A phenylalanine on a helix of the target, a bacterial addiction module toxin, lies amid the largely nonpolar surface where an antibody Fv docks. Every structure and binding effect described here comes from computational prediction rather than measurement.

Target sequence: MLTIKYTKQFKKSLKKMTRQGKDLNKLFEIVSLLKSKHAIPKKNRDHALQGRYRGTIGVRELHIEPDWLLVYQIIDDELVLILVDTGSHSDLF

Starting Fv: VH: EVQLVESGGGLVQPGGSLRLSCAASGFTLSDYNMNWVRQAPGKGLEWVSWIHEVTSSTYYADSVKGRFTISRDNAKNSLSLQMNSLRDEDTAVYYCARDFGPFPPDAMDVWGQGTTVTVSS VL: DIQMTQSPSSVSASVGDRVTITCRASQGIVNKVAWYQQKPGKAPKFLIYAASSLASGVPSRFSGSGSGTDFTLTISSLQPEDFATYYCLQYQGPPSTFGGGTKVEIK

Modelled complex:
Amino acid sequence: MLTIKYTKQFKKSLKKMTRQGKDLNKLFEIVSLLKSKHAIPKKNRDHALQGRYRGTIGVRELHIEPDWLLVYQIIDDELVLILVDTGSHSDLF
Amino acid sequence: EVQLVESGGGLVQPGGSLRLSCAASGFTLSDYNMNWVRQAPGKGLEWVSWIHEVTSSTYYADSVKGRFTISRDNAKNSLSLQMNSLRDEDTAVYYCARDFGPFPPDAMDVWGQGTTVTVSS
Amino acid sequence: DIQMTQSPSSVSASVGDRVTITCRASQGIVNKVAWYQQKPGKAPKFLIYAASSLASGVPSRFSGSGSGTDFTLTISSLQPEDFATYYCLQYQGPPSTFGGGTKVEIK
């Protein structure tokens, strides 16, 4: 089990997604799988980002929906899951 | 010490309203997902409502949708349940409970002692 | 909504007996099942989460198992303090739902 942390930017972006009517249950399911280190479904296209994301290496992304992404990081030696940001491709990149 | 204490239960007539409160101590209530759970006399547990720690998004059991409203007051470190259009079926002990882990739905680890609501003519 | 069918509704047992309680989910929930113990007039006590993980301070005679739809709580050797009602809870996503309960009582 990983300890969940989230950034201030993630909180802000998630509130925006909620105001847009996004189905939070989809996000809850994915985060629960990440927390328990269960396999992420192929449809979510989980993958490592190349290089740096906002100055940080080792960041991953997945698709909650085709244009709703979750950007996250796992710090294995600390057993921490960091929810970095969420939103559309244009919001994040 | 982490503690939850419910209050505001009582006797009310059908069609009436009642507001339950749940005071949290030993932790910051707004850092946790929070639940209301009820138990009718001689019956099992029924999940009633849940509020998310970040978004404040609310969810309800079908049996109470449109009649009950979960909310929290961060300044008072308290959770509330506004119950309107009460029915005989709403007679129960009402518990507030805290999710074990942050963010996604989780099992409930800390429970209050409950407050009793009786809906009767 | 996901329904939890819990069985049996009651069981009569003696101290030292092995007791098994089951819950079946109406659809797959991976491992998002918790178990609670409740004694009359008391709030439920947290026993197990994630189908098989023991909560802090829970005796090792309690164990949980299962995945997907079929889940089991086992008490390996029943003690006097274990006579109570037990509930499963699915917490895959709101709404959460409890099973109907299993009363474990003295034979």
């Amino acid at each position: 089990m990983l300890t969940i942390k989230y950034t201030k930017q993630f909180k802000k972006s998630l509130k925006k997604m909620t105001r847009q009517g996004k189905d939070l249950n989809k996000l809850f399911e994915i985060v629960s799988l990440l927390k328990s280190k269960h396999a992420i479904p192929k449809k979510n296209r989980d993958h490592a980002l190349q290089g740096r994301y906002r100055g940080t290496i080792g960041v991953r992304e997945l698709h909650i929906e085709p244009d709703w992404l979750l950007v996250y990081q796992i710090i294995d030696d600390e057993l921490v899951l960091i929810l970095v940001d969420t939103g559309s491709h244009s919001d994040l990149f | 010490e982490v503690q939850l204490v419910e209050s505001g239960g009582g006797l009310v007539q059908p069609g009436g309203s009642l507001r339950l409160s749940c005071a949290a101590s030993g932790f910051t209530l707004s850092d946790y997902n929070m639940n209301w759970v009820r138990q009718a006399p001689g019956k099992g547990l029924e999940w009633v409502s849940w509020i998310h720690e970040v978004t404040s998004s609310t969810y309800y059991a079908d049996s109470v949708k449109g009649r009950f409203t979960i909310s929290r007051d961060n300044a008072k470190n308290s959770l509330s349940l506004q119950m309107n259009s009460l029915r005989d079926e709403d007679t129960a002990v009402y518990y507030c409970a805290r999710d074990f882990g942050p963010f996604p739905p989780d099992a409930m680890d800390v429970w209050g002692q409950g407050t009793t609501v009786t809906v009767s003519s | 909504d996901i329904q939890m069918t819990q069985s049996p509704s009651s069981v009569s047992a003696s101290v030292g007996d092995r007791v098994t309680i089951t819950c079946r989910a109406s659809q797959g929930i991976v491992n998002k099942v918790a178990w609670y113990q409740q004694k009359p007039g008391k709030a439920p006590k947290f026993l197990i989460y994630a189908a098989s993980s023991l909560a802090s301070g829970v005796p090792s005679r309690f164990s949980g198992s299962g995945s997907g739809t079929d889940f089991t709580l086992t008490i390996s050797s029943l003690q006097p303090e274990d006579f109570a009602t037990y509930y499963c809870l699915q917490y895959q996503g709101p709404p959460s739902t409890f099973g109907g309960g299993t009363k474990v009582e003295i034979k």

Numbering is sequential along each chain. The phenylalanine, target F28, initially meets heavy-chain W50 and H52 in CDR-H2 and F103, P104 and P105 in CDR-H3. Each mutant derives from the current lead, which at first is the starting Fv.

The first mutant combines heavy-chain H52→V, V54→D and T55→N with light-chain N31→H. On the target, the original heavy-chain residues respectively touch F28; Y6, K11 and L14; and L14, T18 and L24, while the light-chain asparagine grazes H38. Compared with the current lead, these changes produce far looser predicted binding. No reliable pose emerges, perhaps because polar groups replace the side chains covering target L14.

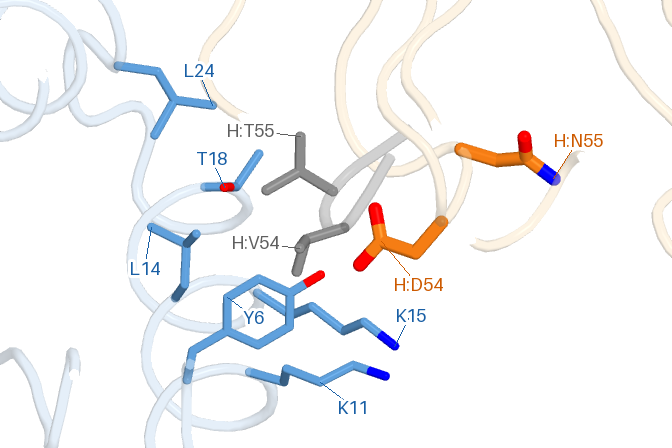
Heavy-chain V54→D and T55→N are overlaid on the lead's pose, with old side chains gray, new ones orange and target residues, including Y6, L14 and T18, blue. Here and below, any dashes link polar atoms that lie close in one sampled model; the text follows the consensus of the predictions, so the two can differ.

Heavy-chain F103→Y alters a ring nestled among target Y6, F10, L14, L27, F28, V31 and L83, while light-chain Q92→Y alters a CDR-L3 residue that skims target E29. Once both are made, the Fv is expected to grip far more loosely than the current lead. Its placement is uncertain. Burying a hydroxyl in the nonpolar pocket may be costly, although neither change is tested alone.

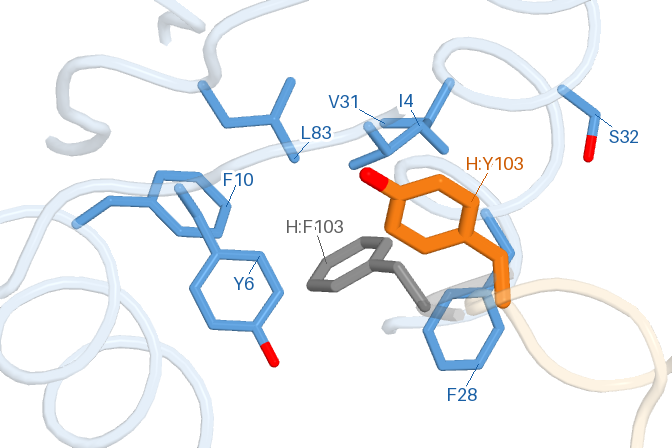
Heavy-chain F103→Y is overlaid on the lead's pose near target Y6, F10, F28 and L83.

Heavy-chain D106→Q replaces the salt-bridge partner of target K35. It accompanies light-chain Q92→H, G93→Q and P94→N, at residues that respectively brush target E29, brush target N25 and form a backbone hydrogen bond to N25. Upon these changes, the complex is predicted to form far less readily. No dependable geometry results; loss of the charge pair or a reshaped CDR-L3 could be responsible.

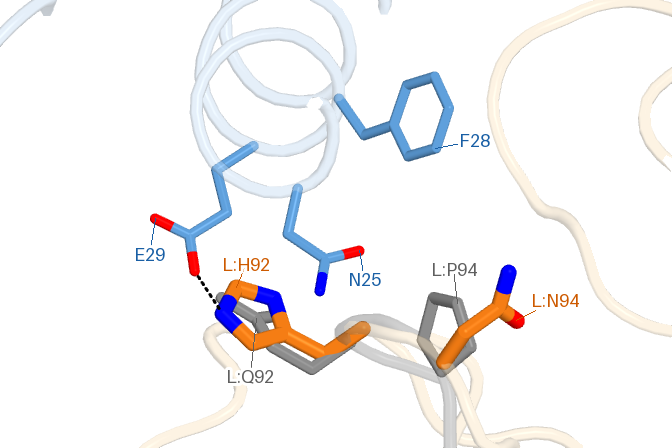
Light-chain P94→N and Q92→H appear with target N25, F28 and E29.

Consider heavy-chain T55→Y, where threonine rests against target L14, T18 and L24. Relative to the current lead, predicted affinity is sharply lowered. The new contacts cannot be assigned, but the ring may be too bulky to sit comfortably against these helical residues.

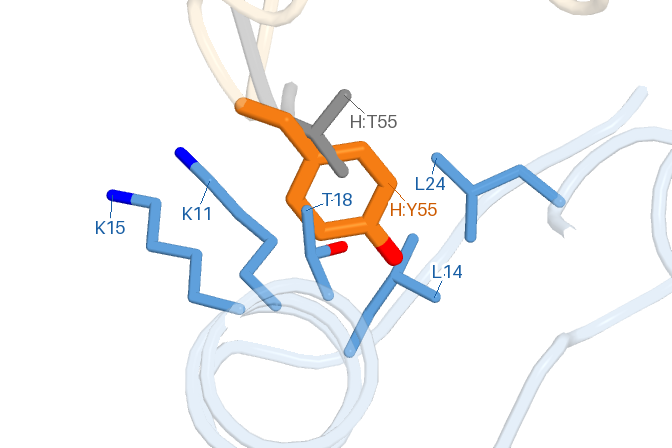
Heavy-chain T55→Y is overlaid on the lead's pose beside target L14, T18 and L24.

The next mutant joins heavy-chain E53→N, F103→W and P105→D with light-chain V30→Y. In the lead, the glutamate hydrogen-bonds to target Y6, the phenylalanine fills the nonpolar pocket, the proline meets target F28 and the valine meets target H38. The set produces much looser computed binding, with no settled pose. Added bulk and a charge beside target F28 are plausible causes.

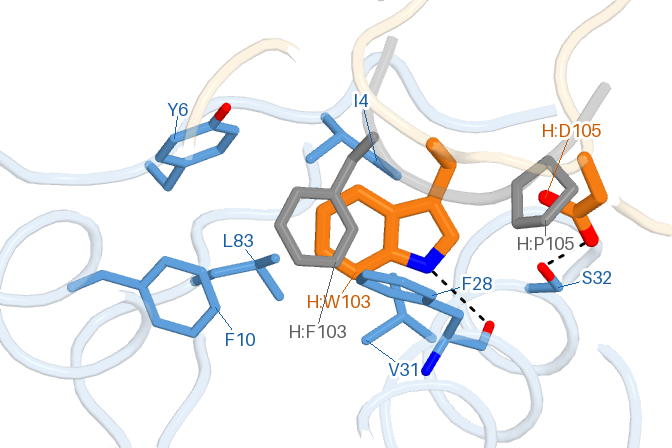
Heavy-chain F103→W and P105→D are shown with target Y6, F28 and V31.

Heavy-chain F103→W alone enlarges the ring lying between target Y6 and F28. Once it is made, the Fv is predicted to hold the toxin far more loosely than the current lead does. Docking is unresolved, and the pocket probably cannot accommodate a rigid indole.

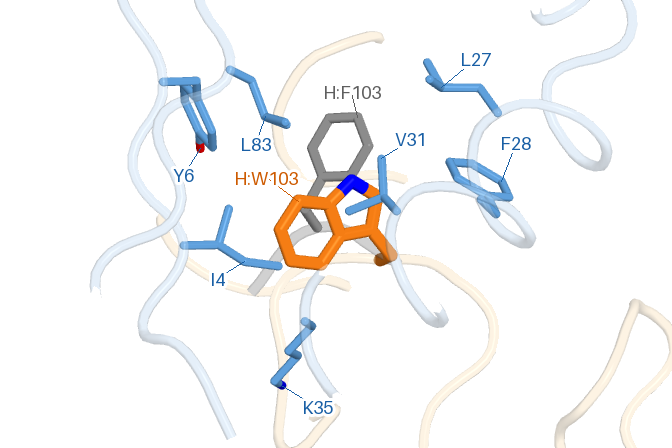
Heavy-chain F103→W is overlaid on the lead's pose among target Y6, L27, F28 and L83.

Light-chain K32→H changes a CDR-L1 lysine lying against target S32. Upon this change, the modelled complex forms more readily, and the mutant becomes the current lead. Histidine keeps that contact, light-chain P94 gains packing against target N25, and heavy-chain P104 leaves target F28. A shorter, mostly neutral side chain may be easier to bury beside the serine.

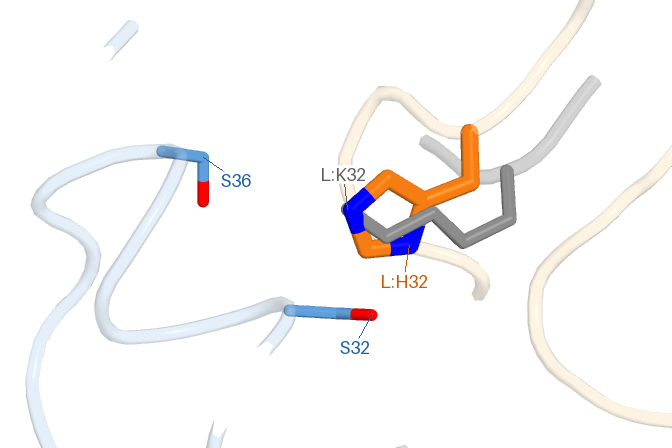
Light-chain K32→H is shown beside target S32 and S36.

Consider heavy-chain V54→I with F103→V, changing the valine against target Y6, K11 and L14 and the ring in the pocket. Predicted affinity is raised, and both changes carry forward. Heavy-chain I54 additionally reaches target K15, whereas heavy-chain V103 retains only target Y6 and L83. Heavy-chain P102 now meets target I4 and heavy-chain P104 regains target F28, while light-chain P94 loses its packing with target N25. Broader helix coverage or a resettled CDR-H3 may outweigh the lost ring contacts, but the contributions cannot be separated.

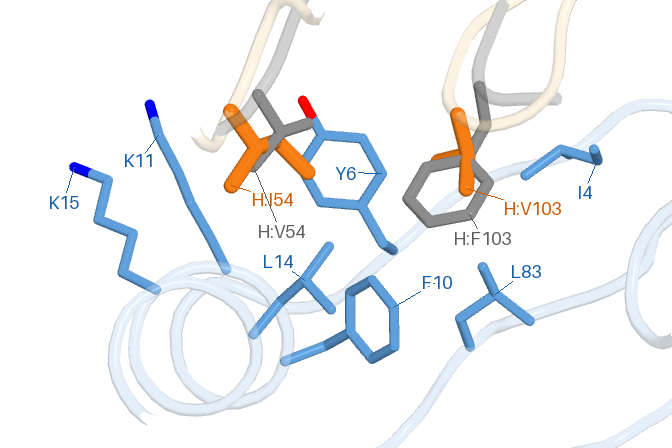
Heavy-chain F103→V and V54→I appear with target Y6, L14, K15 and L83.

Light-chain Q92→L replaces a glutamine that now only grazes target S32. Compared with the current lead, it produces roughly equivalent predicted binding and is not retained. Leucine makes the same marginal contact, suggesting that this side chain contributes little.

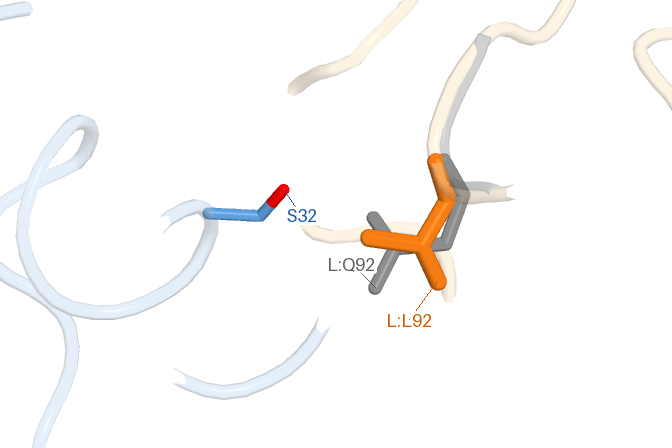
Light-chain Q92→L is shown near target S32.

Heavy-chain S56→G and P104→L come with light-chain V30→L and H32→N. The serine has no persistent contact, the proline touches target I4, F28 and V31, the valine touches target H38, and the histidine meets target S32 and hydrogen-bonds to target S36. Once these changes are made, the Fv is expected to grip more tightly, and it becomes the current lead. Heavy-chain L104 adds target S32, light-chain L30 adds target S32 and L33, and light-chain N32 hydrogen-bonds to target S32. Heavy-chain H52 and V103 gain target L24 and I4, respectively, while heavy-chain Y59 loses packing with target F28 and light-chain N31 loses a hydrogen bond to target S36. The leucines plausibly cover the helix more fully, though no single change can be credited.

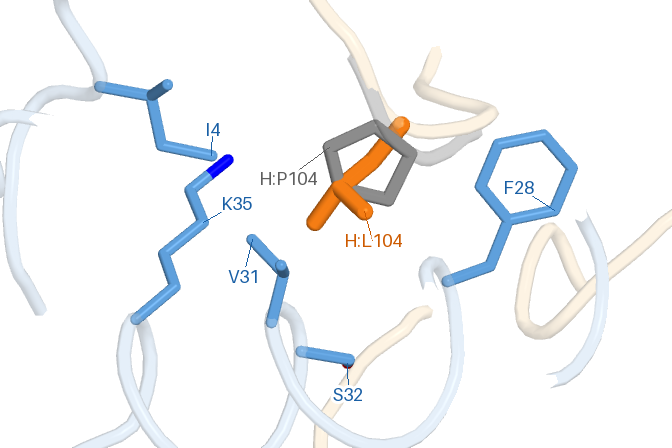
Heavy-chain P104→L is shown against target I4, F28, V31 and S32.

Heavy-chain I54→Y and light-chain N32→A replace, respectively, a contact with target Y6, F10, K11, L14 and K15 and the hydrogen bond to target S32. Upon these changes, the complex is predicted to form much less readily. Tyrosine misses target F10, alanine makes no lasting contact, and heavy-chain H52 loses target L24. Both poorer shape matching and the missing bond may matter.

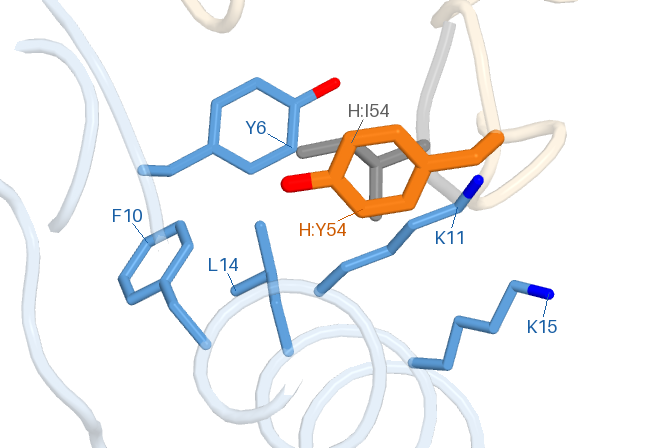
Heavy-chain I54→Y appears with target Y6, F10, K11, L14 and K15.

Consider heavy-chain T55→Y, Y59→L, V103→M and D106→Q. On the target, the threonine covers L14, T18 and L24, the tyrosine skims L24, N25 and F28, the valine meets I4, Y6 and L83, and the aspartate pairs with K35. Computed affinity is greatly lowered. The new tyrosine trades target L14 for F28, leucine is disengaged, methionine meets target F10, L14, F28 and L83, and glutamine forms no salt bridge. That loss probably contributes, as does T55→Y, which is unfavorable alone in the starting Fv.

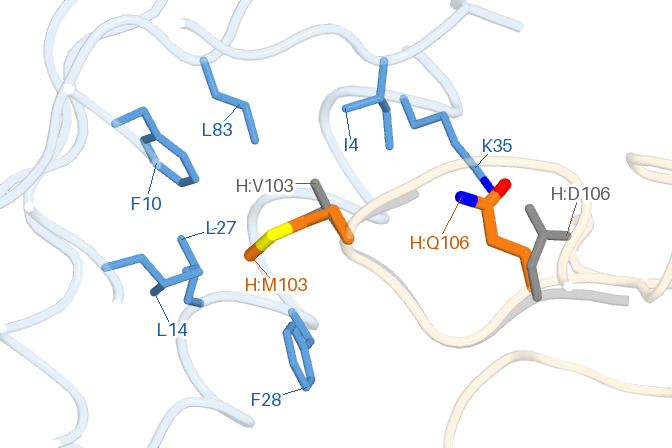
Heavy-chain V103→M and D106→Q are shown with target F10, F28, K35 and L83.

Heavy-chain Y59→F removes the hydroxyl from a ring lightly touching target L24, N25 and F28. It produces about the same predicted binding as the current lead, which stays. Phenylalanine still brushes target N25 and F28, so the hydroxyl seems dispensable.

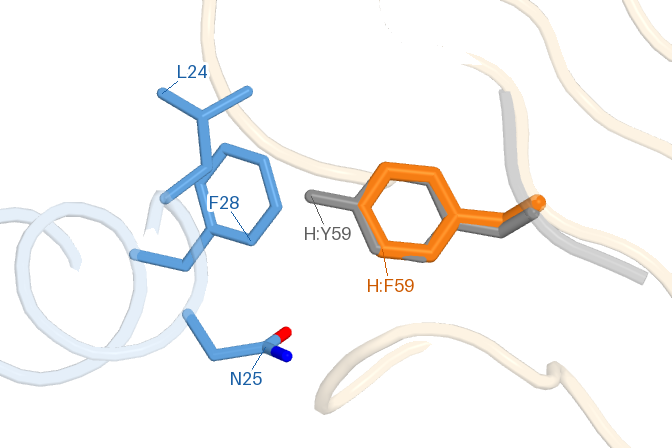
Heavy-chain Y59→F appears beside target L24, N25 and F28.

Heavy-chain L104→Y changes the leucine seated on target I4, F28, V31 and S32. Once it is made, the modelled Fv grips far more loosely than the current lead. Tyrosine keeps the helix contacts but loses the strand residue I4, suggesting that a long, flat ring fits poorly between helix and strand.

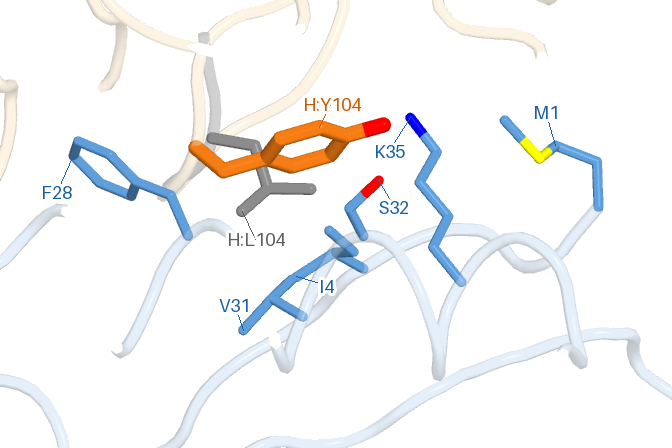
Heavy-chain L104→Y is shown with target I4, F28, V31 and S32.

Heavy-chain Y59→R and V103→T alter the peripheral tyrosine and the valine against target I4, Y6 and L83. Accompanying light-chain L30→F and N31→H alter the leucine on target S32, L33 and H38 and the asparagine on target M1. Upon these changes, the complex is expected to form far less readily. With no trustworthy pose the cause is unclear, although a hydroxyl in the nonpolar pocket is again a candidate.

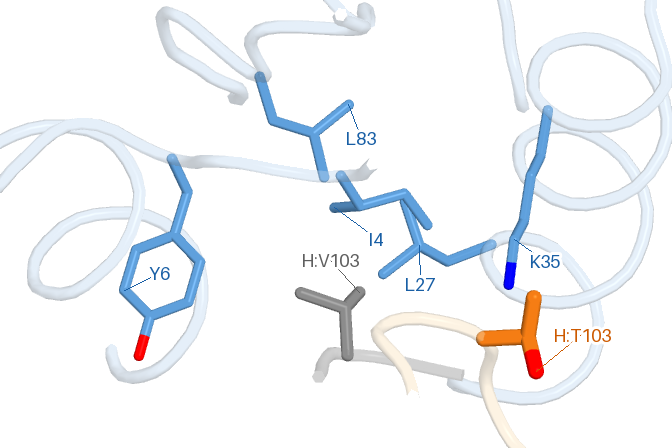
Heavy-chain V103→T is overlaid on the lead's pose near target I4, Y6 and L83.

Consider heavy-chain L104→D, at the leucine bridging target I4 and the F28 helix. Relative to the current lead, predicted affinity is steeply lowered. No clear binding mode remains, probably because a carboxylate must shed water to lie against this nonpolar patch.

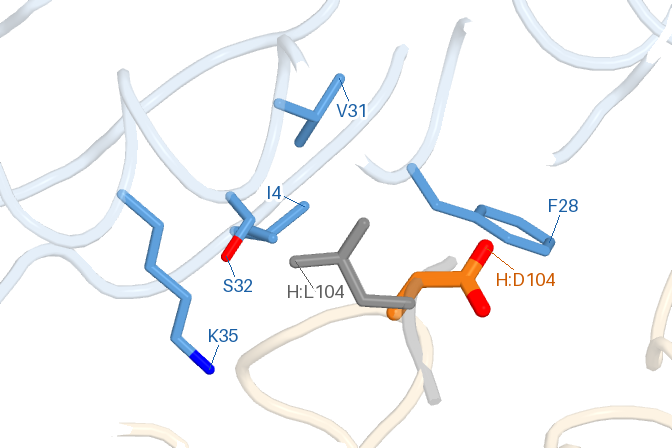
Heavy-chain L104→D is overlaid on the lead's pose beside target I4, F28 and V31.

Heavy-chain P102→A and D106→E affect the partners of target I4 and K35, while light-chain L30→I and P94→D affect the leucine on target S32, L33 and H38 and a proline now on target F28. Together they produce much looser predicted binding. The salt bridge survives, and light-chain D94 and Q92 hydrogen-bond to target N25 and S32, respectively. However, alanine scarcely reaches target I4, heavy-chain V103 loses it, and isoleucine shifts to target S36. The new hydrogen bonds apparently do not repay the lost packing.

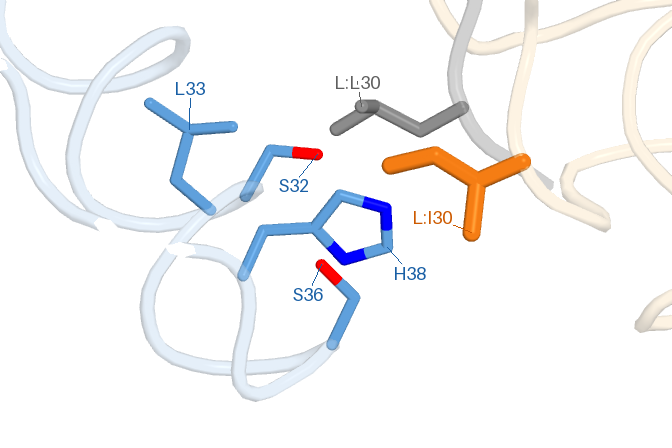
Light-chain L30→I appears with target S32, L33, S36 and H38.

Heavy-chain T55→V, Y59→N and L104→I are combined with light-chain P94→E. The threonine lies on target L14, T18 and L24, and the other residues all adjoin target F28, the tyrosine only faintly. Once these changes are made, the Fv is predicted to grip more loosely than the current lead. Isoleucine preserves the leucine's contacts, but valine exchanges target L24 for K15, asparagine is disengaged, and glutamate merely skims target N25 and F28. Thinner packing around target L24 and F28 may explain the decline.

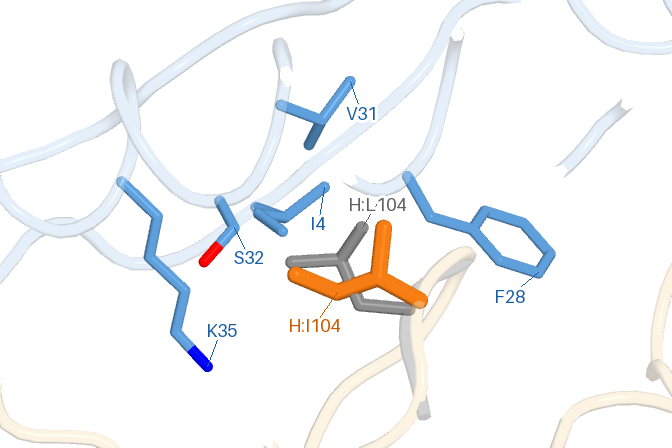
Heavy-chain L104→I is shown against target I4, F28, V31 and S32.

The best design overall carries heavy-chain V54→I, S56→G, F103→V and P104→L with light-chain V30→L and K32→N, and is predicted to bind far better than the starting Fv, through a confidently modelled interface.

Final Fv: VH: EVQLVESGGGLVQPGGSLRLSCAASGFTLSDYNMNWVRQAPGKGLEWVSWIHEITGSTYYADSVKGRFTISRDNAKNSLSLQMNSLRDEDTAVYYCARDFGPVLPDAMDVWGQGTTVTVSS VL: DIQMTQSPSSVSASVGDRVTITCRASQGILNNVAWYQQKPGKAPKFLIYAASSLASGVPSRFSGSGSGTDFTLTISSLQPEDFATYYCLQYQGPPSTFGGGTKVEIK

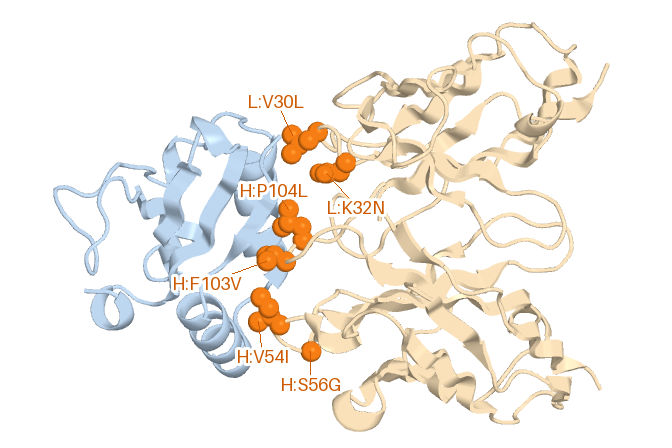
The final complex shows the target in pale blue and the Fv in pale orange, with side chains that differ from the start as orange spheres.

The predictions favor medium-sized aliphatic side chains across this toxin's nonpolar face: heavy-chain I54 against target Y6 and the L14 helix, heavy-chain V103 on target I4, Y6 and L83, heavy-chain L104 between target I4 and F28, and light-chain L30 against target L33 and H38. Heavy-chain W50, H52 and P105 and light-chain P94 surround target F28, and the compact heavy-chain T55 suits target L14, T18 and L24. Polar groups appear best placed where they have partners, as heavy-chain E53 and D106 and light-chain N32 do in target Y6, K35 and S32, respectively. Many of these preferences rest on combined changes. Single changes argue most clearly against tyrosine at heavy-chain 55, tryptophan at 103, and tyrosine or aspartate at 104, whereas the peripheral heavy-chain Y59→F and light-chain Q92→L leave predicted binding about the same.